Student: Which surface does this 90-residue minibinder cover on its target, the bacterial small ribosomal subunit protein bS16?

Target: MTVIRLTRIGRKKKPFYRVVVTDSRKRRDGGWIESIGYYNPLSEPKDIKIDKERLNYWKGVGAKMSERVEKLSQKA

Starting binder: GEDSDDYYKLTARQIILFAKFDARMAAKGEDVTSLIPQIVDVLAGQKPEPKVTREAVRILEEILAKTQNPETRKVLEDAIETILKDLEAQ

Predicted structure:
Amino acid sequence: MTVIRLTRIGRKKKPFYRVVVTDSRKRRDGGWIESIGYYNPLSEPKDIKIDKERLNYWKGVGAKMSERVEKLSQKA
Amino acid sequence: GEDSDDYYKLTARQIILFAKFDARMAAKGEDVTSLIPQIVDVLAGQKPEPKVTREAVRILEEILAKTQNPETRKVLEDAIETILKDLEAQ
């Protein structure tokens, strides 16, 4: 199953997220297909970017969004 | 404060995937200036094999070659210099 989710990167005390398309059938990093956005919660205003064309493509082929990505996409 | 355990672990594939996203956004004309320091920080924290770092530099050089904004060009030039100096110090 293909899932669009946030992954936290960088420093443990300075959160930064990338929005990624993953294949849940594969383990760890082998299931990462594409990065389609980012979210910096420490910026003011908060810096959110999602590539809507790629998001719509993956949704159109049946990918599921995590709850967190769904909420972010409403604000992007 | 120094803290070498302060980073989430990433693989070489993940690092390059993020750099390629930044390049794709730049190719579409999006402003990627704020993303370049994040790639520098990732490389400094992950310290991947040199071949991975050099691939990331090649991607940043591709962005630089297509970017006209002087501020973005300066950020990219400074980032590439920092990464290569760190690589030489390894």

Tutor: It covers several strands and their neighbouring loops, using mainly its opening loop and first two helices. All structures and outcomes here are computed, and none is supported by experiment. Each round alters the template, meaning the best design so far.

Student: What comes of Q to V at position 14, in the binder's first helix?

Tutor: The predicted effect is negative. Valine touches target D29 and W32 just as glutamine does, so these contacts leave the decline unexplained.

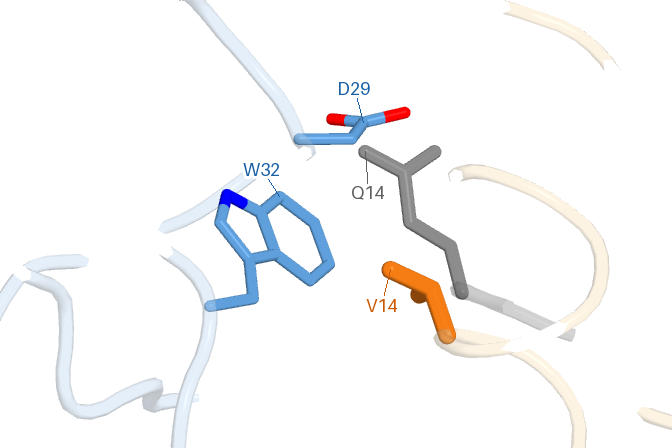
Q to V at position 14 near target D29 and W32, with the old side chain gray, the new orange and target residues blue. Each close-up shows one of several predicted models, with close polar atoms joined by dashes; the description keeps to bonds found in a majority of the models.

Student: And F to W at position 21 with S to W at 34?

Tutor: The modelled interface deteriorates sharply. In helix 1, W21 still covers target S35 through Y38 and adds a hydrogen bond, while W34 in helix 2 only grazes the target. The binder's opening loop loses contacts, perhaps because the added bulk disturbs the fit.

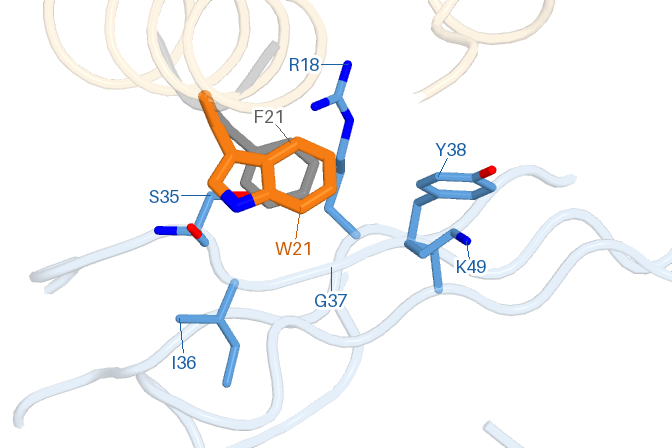
F to W at position 21, beside target S35 through Y38.

Student: What about L to R at position 17?

Tutor: It is predicted to diminish binding. Arginine stays against target W32 and adds hydrogen bonds to the backbone there and at I33. Those may not repay the cost of partly burying a charge.

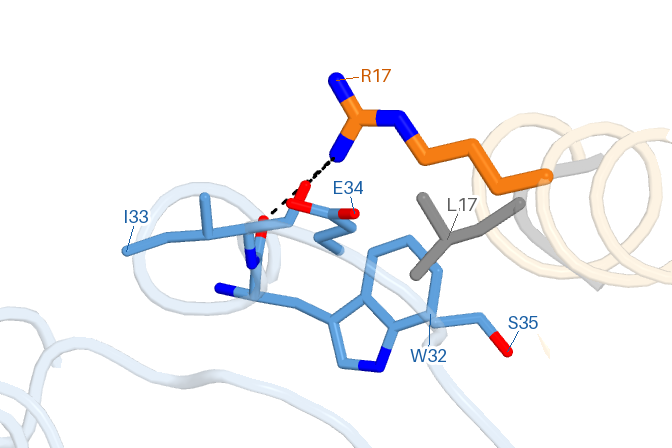
L to R at position 17, with target W32 and I33.

Student: Suppose we combine F to Y at position 21, R to A at 24 and D to F at 41?

Tutor: The predicted effect is strongly negative, and the binder shifts. Tyrosine keeps the ring's contacts, but position 24 loses its hydrogen bond to target S35, and position 41 its salt bridge to target R11. No single change can be blamed.

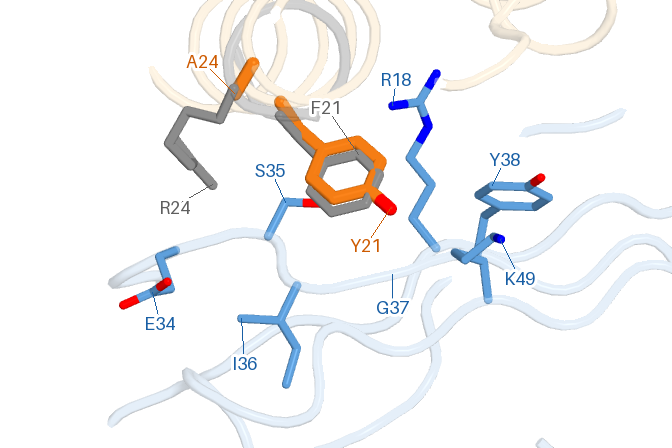
F to Y at position 21 and R to A at 24, near target E34 through Y38.

Student: And F to L at position 21 alone?

Tutor: That is predicted to be highly deleterious. Leucine meets target S35, I36 and G37 but no longer reaches Y38. Being hydrophobic seems insufficient here: phenylalanine's broad, flat ring probably fits this strand better.

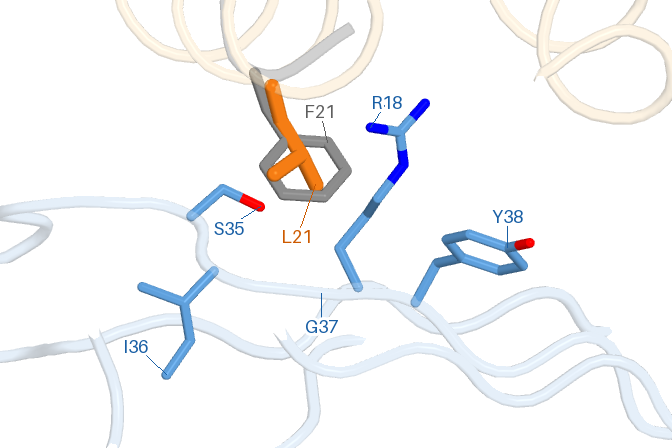
F to L at position 21, facing target S35 through Y38.

Student: How do T to I at position 11, R to M at 13 and F to Y at 21 fare?

Tutor: The modelled interface deteriorates. Isoleucine lacks the hydroxyl that bonds threonine to target D29, and methionine gives up a faint contact with that same acid. Tyrosine again keeps phenylalanine's partners.

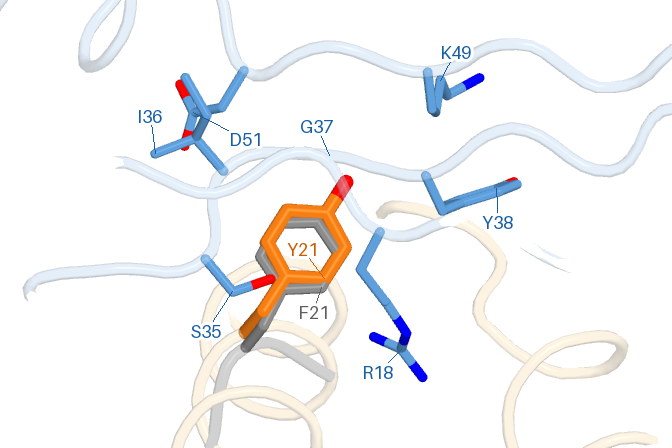
F to Y at position 21, alongside target S35 through Y38.

Student: What of Y to Q at position 7, Y to L at 8 and F to W at 21?

Tutor: Together they are predicted to diminish binding. The binder's two loop tyrosines lie along target R8 through K12, whereas Q7 offers just a hydrogen bond to target G10 and L8 hardly engages. W21 bonds to the backbone of target S35, but binder R24 stops doing so.

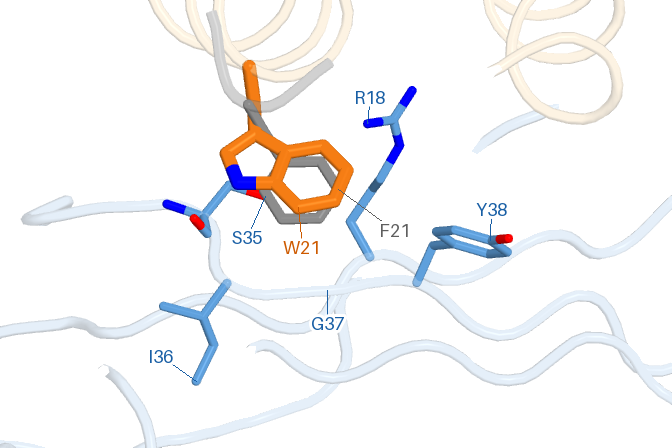
F to W at position 21, near target R18 and S35 through Y38.

Student: Next, D to E at position 22, L to P at 35 and I to Q at 63?

Tutor: The predicted effect is very negative. Position 22 still pairs with target R18, 35 still touches target Y38, and 63 remains off the interface. The damage may be internal, since proline can distort helix 2 and glutamine makes a hydrophobic site in helix 3 polar.

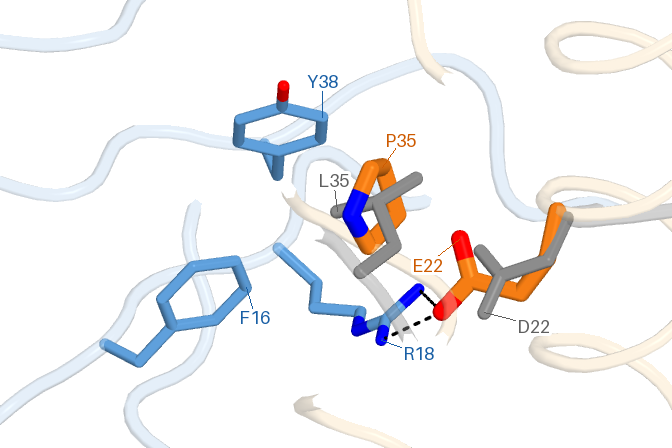
L to P at position 35 and D to E at 22, with target F16, R18 and Y38.

Student: And L to H at position 10 with F to R at 18?

Tutor: This pair is predicted to be deleterious. Histidine keeps leucine's contact with target I9. The new arginine loses phenylalanine's contact with target S35 and sits close to the target's own R18, where the positive charges probably repel.

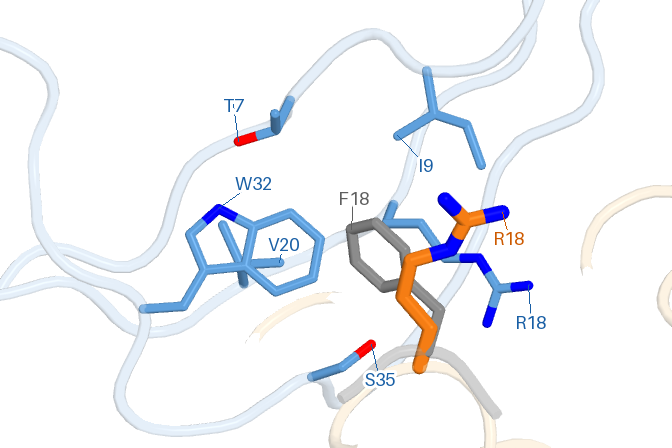
F to R at position 18, among target I9, R18 and W32.

Student: What happens with L to A at position 17, S to I at 34 and Q to R at 38?

Tutor: The predicted effect is negative. Alanine still touches target W32, arginine keeps glutamine's contact with target F16, and isoleucine rests against target Y38 and D47, where serine only skims D47. Binder F18 trades target W32 for V20. These contacts offer no clear reason for the decline.

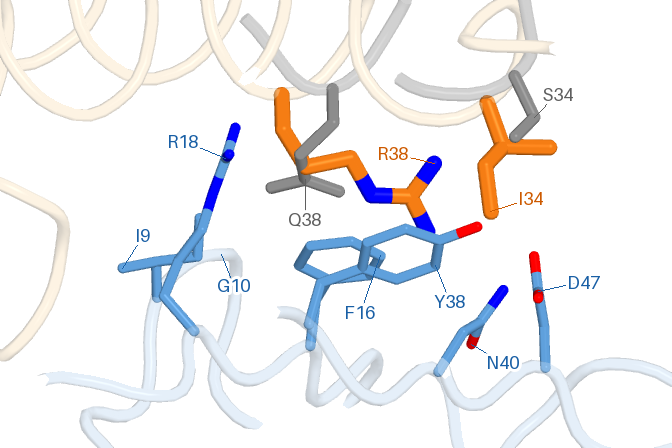
Q to R at position 38 and S to I at 34, near target F16, Y38 and D47.

Student: What does F to D at position 18 do?

Tutor: It is predicted to boost binding, and this design becomes the template. Aspartate gives up hydrophobic contact with target I9 and W32 for a salt bridge to target R18 and a hydrogen bond to S35. The complementary charge apparently outweighs the lost packing.

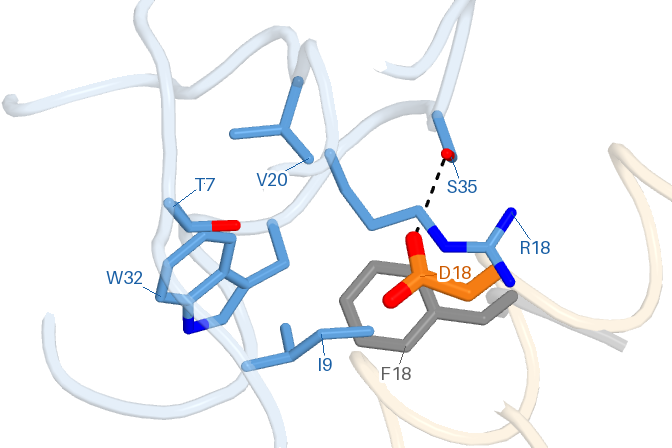
F to D at position 18, among target I9, R18, W32 and S35.

Student: How about Y to G at position 7 with Q to M at 14?

Tutor: The modelled interface deteriorates badly. Methionine retains glutamine's contact with target W32, but glycine loses tyrosine's hold on target G10 and R11, and neighbouring backbone bonds to target K12 vanish. A more flexible binder loop could be responsible.

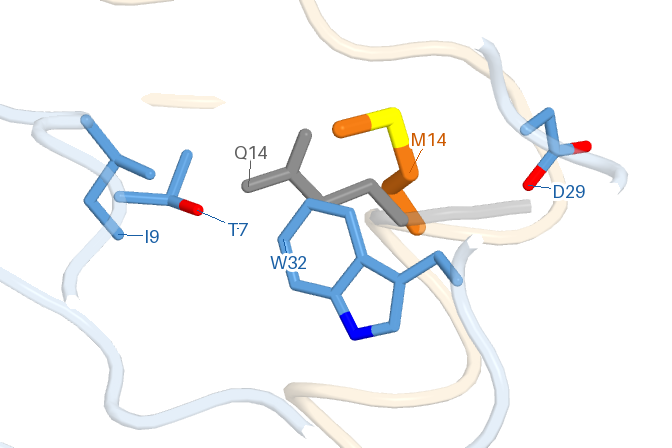
Q to M at position 14, beside target D29 and W32.

Student: And S to A at position 34?

Tutor: That is predicted to be neutral, so the template keeps serine. It only brushes target D47 in this design, so alanine, which makes no lasting contact, seems to have little to lose.

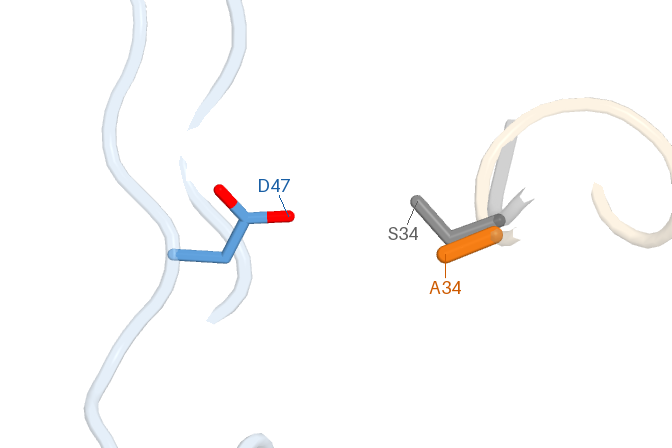
S to A at position 34, near target D47.

Student: What follows from E to N at position 30 and L to F at 35?

Tutor: The predicted effect is negative. In the loop between the binder's first two helices, asparagine touches target K49 but cannot keep glutamate's salt bridge. Phenylalanine, although larger than leucine, holds target Y38 and loses F16.

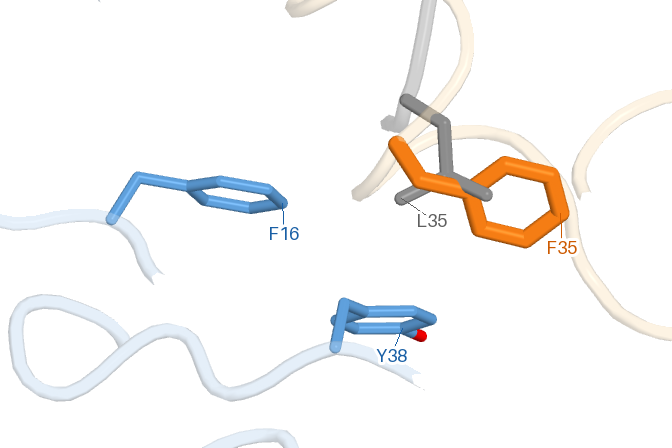
L to F at position 35, with target F16 and Y38.

Student: And D to S at position 3 with D to L at 18?

Tutor: The modelled interface improves, and both changes enter the template. Position 3 has no stable target contact either way. Leucine surrenders the salt bridge but nestles among target I9, R18 and W32, while binder Q38 gains a hydrogen bond to target R18. This may restore hydrophobic cover while keeping the arginine satisfied, though leucine is not tested alone.

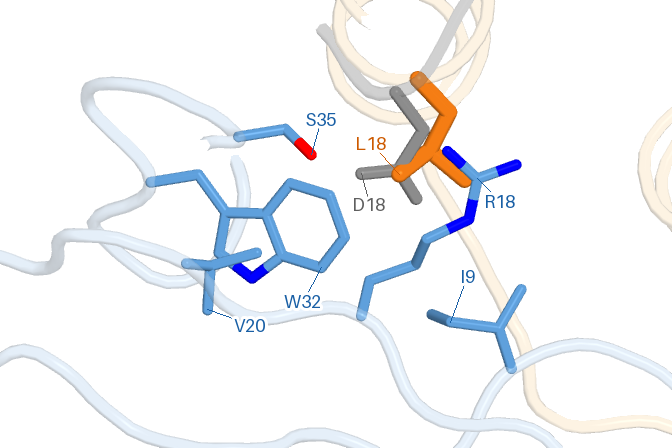
D to L at position 18, among target I9, R18 and W32.

Student: What about E to F at position 30, L to A at 35 and E to K at 62?

Tutor: The set is predicted to be beneficial and is carried forward. F30 rests against target K49 without the former salt bridge, small A35 still reaches target F16 and Y38, and position 62 stays off the interface. Binder F21 now also meets target K49, suggesting a closer fit, although the opening loop loses bonds to target K12. The credit belongs to the combination.

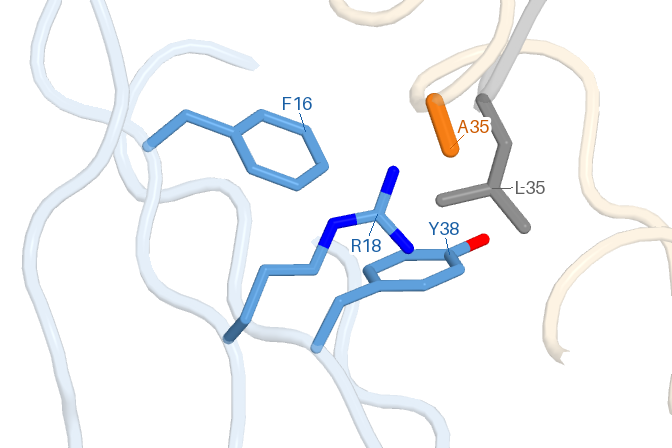
L to A at position 35, facing target F16, R18 and Y38.

Student: How do F to I at position 21, S to D at 34 and D to E at 41 fare?

Tutor: They are predicted to diminish binding greatly. Of the ring's partners, isoleucine retains only target S35. Serine 34 hydrogen-bonds to target D47 in this template, whereas aspartate puts a like charge beside it. Position 41 switches its salt bridge from target R11 to K14.

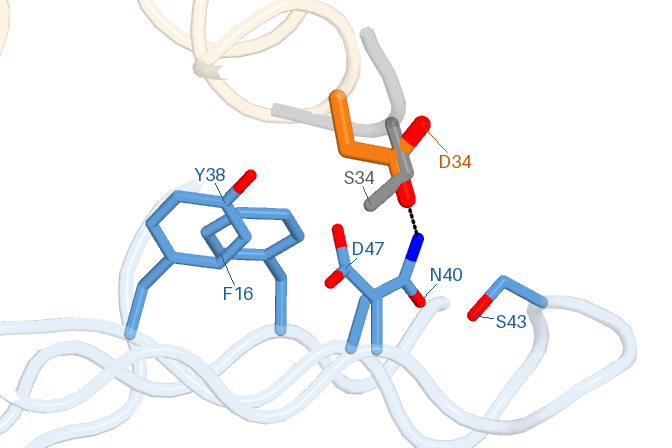
S to D at position 34, near target Y38, N40 and D47.

Student: And F to Q at position 21 with Q to M at 38?

Tutor: The predicted effect is negative. Q21 bonds to the backbone of target S35 but loses G37, Y38 and K49. Methionine touches target I9 and F16, yet forfeits glutamine's hydrogen bond to target R18.

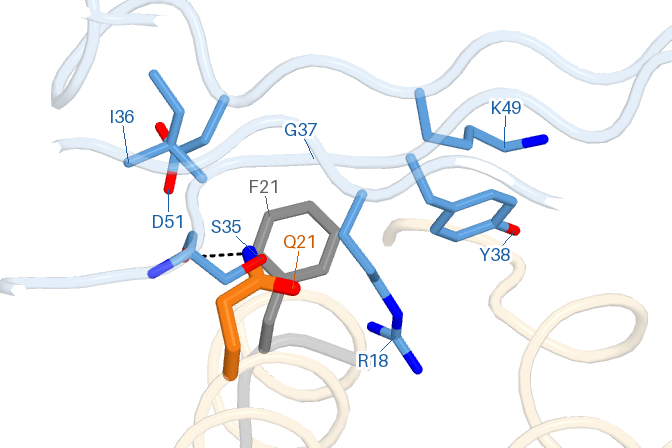
F to Q at position 21, beside target S35 through Y38 and K49.

Student: What of F to L at position 21, Q to K at 38 and V to W at 42?

Tutor: The modelled interface deteriorates markedly. Leucine falls short of target Y38 and K49, lysine keeps target F16 but loses the bond to R18, and tryptophan lacks even valine's light touch on target I9.

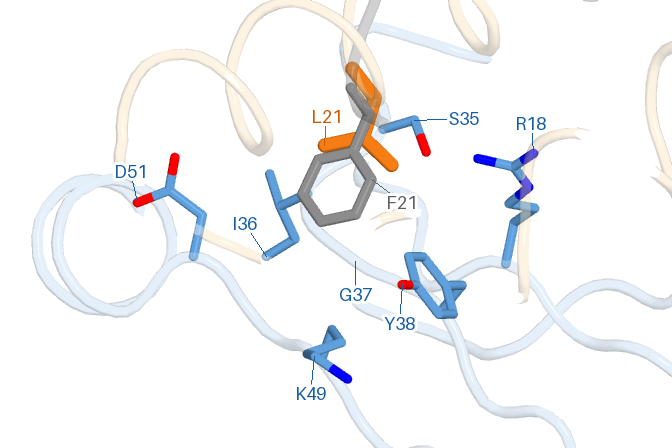
F to L at position 21, with target S35 through Y38 and K49.

Student: Which design comes out best overall?

Tutor: The template carrying S3, L18, F30, A35 and K62. Its interface is confidently modelled and predicted to be far better than the starting one.

Final binder: GESSDDYYKLTARQIILLAKFDARMAAKGFDVTSAIPQIVDVLAGQKPEPKVTREAVRILEKILAKTQNPETRKVLEDAIETILKDLEAQ

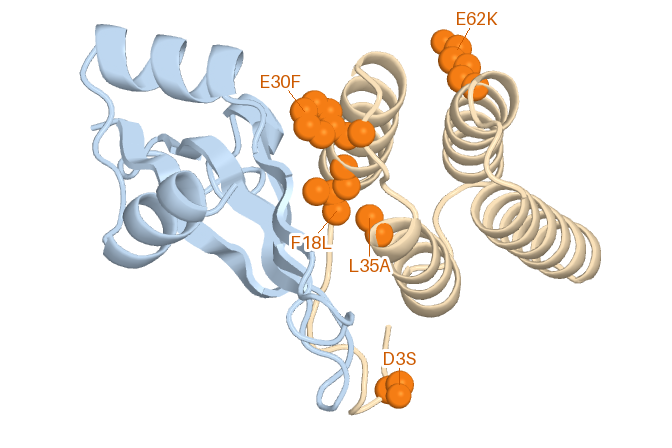
The final complex, with the target pale blue, the binder pale orange and side chains that differ from the start as orange spheres.

Student: So what does this target want from a binder?

Tutor: The predictions favor phenylalanine at binder position 21, lying across target S35 through Y38. Every design replacing it fares worse, though only leucine is tested alone. At 18 they favor leucine among target I9, R18 and W32, with aspartate also surpassing the original phenylalanine. F30 and a small A35 work in combination.

Around that centre, the favored design pairs binder D22 and Q38 with target R18, binder T11 with target D29, binder R24 with target S35 and binder D41 with target R11, and it keeps both loop tyrosines. The predictions argue against stripping those side chains, putting proline in helix 2, or placing like charges beside target R18 or D47, although that evidence comes from rounds with several changes.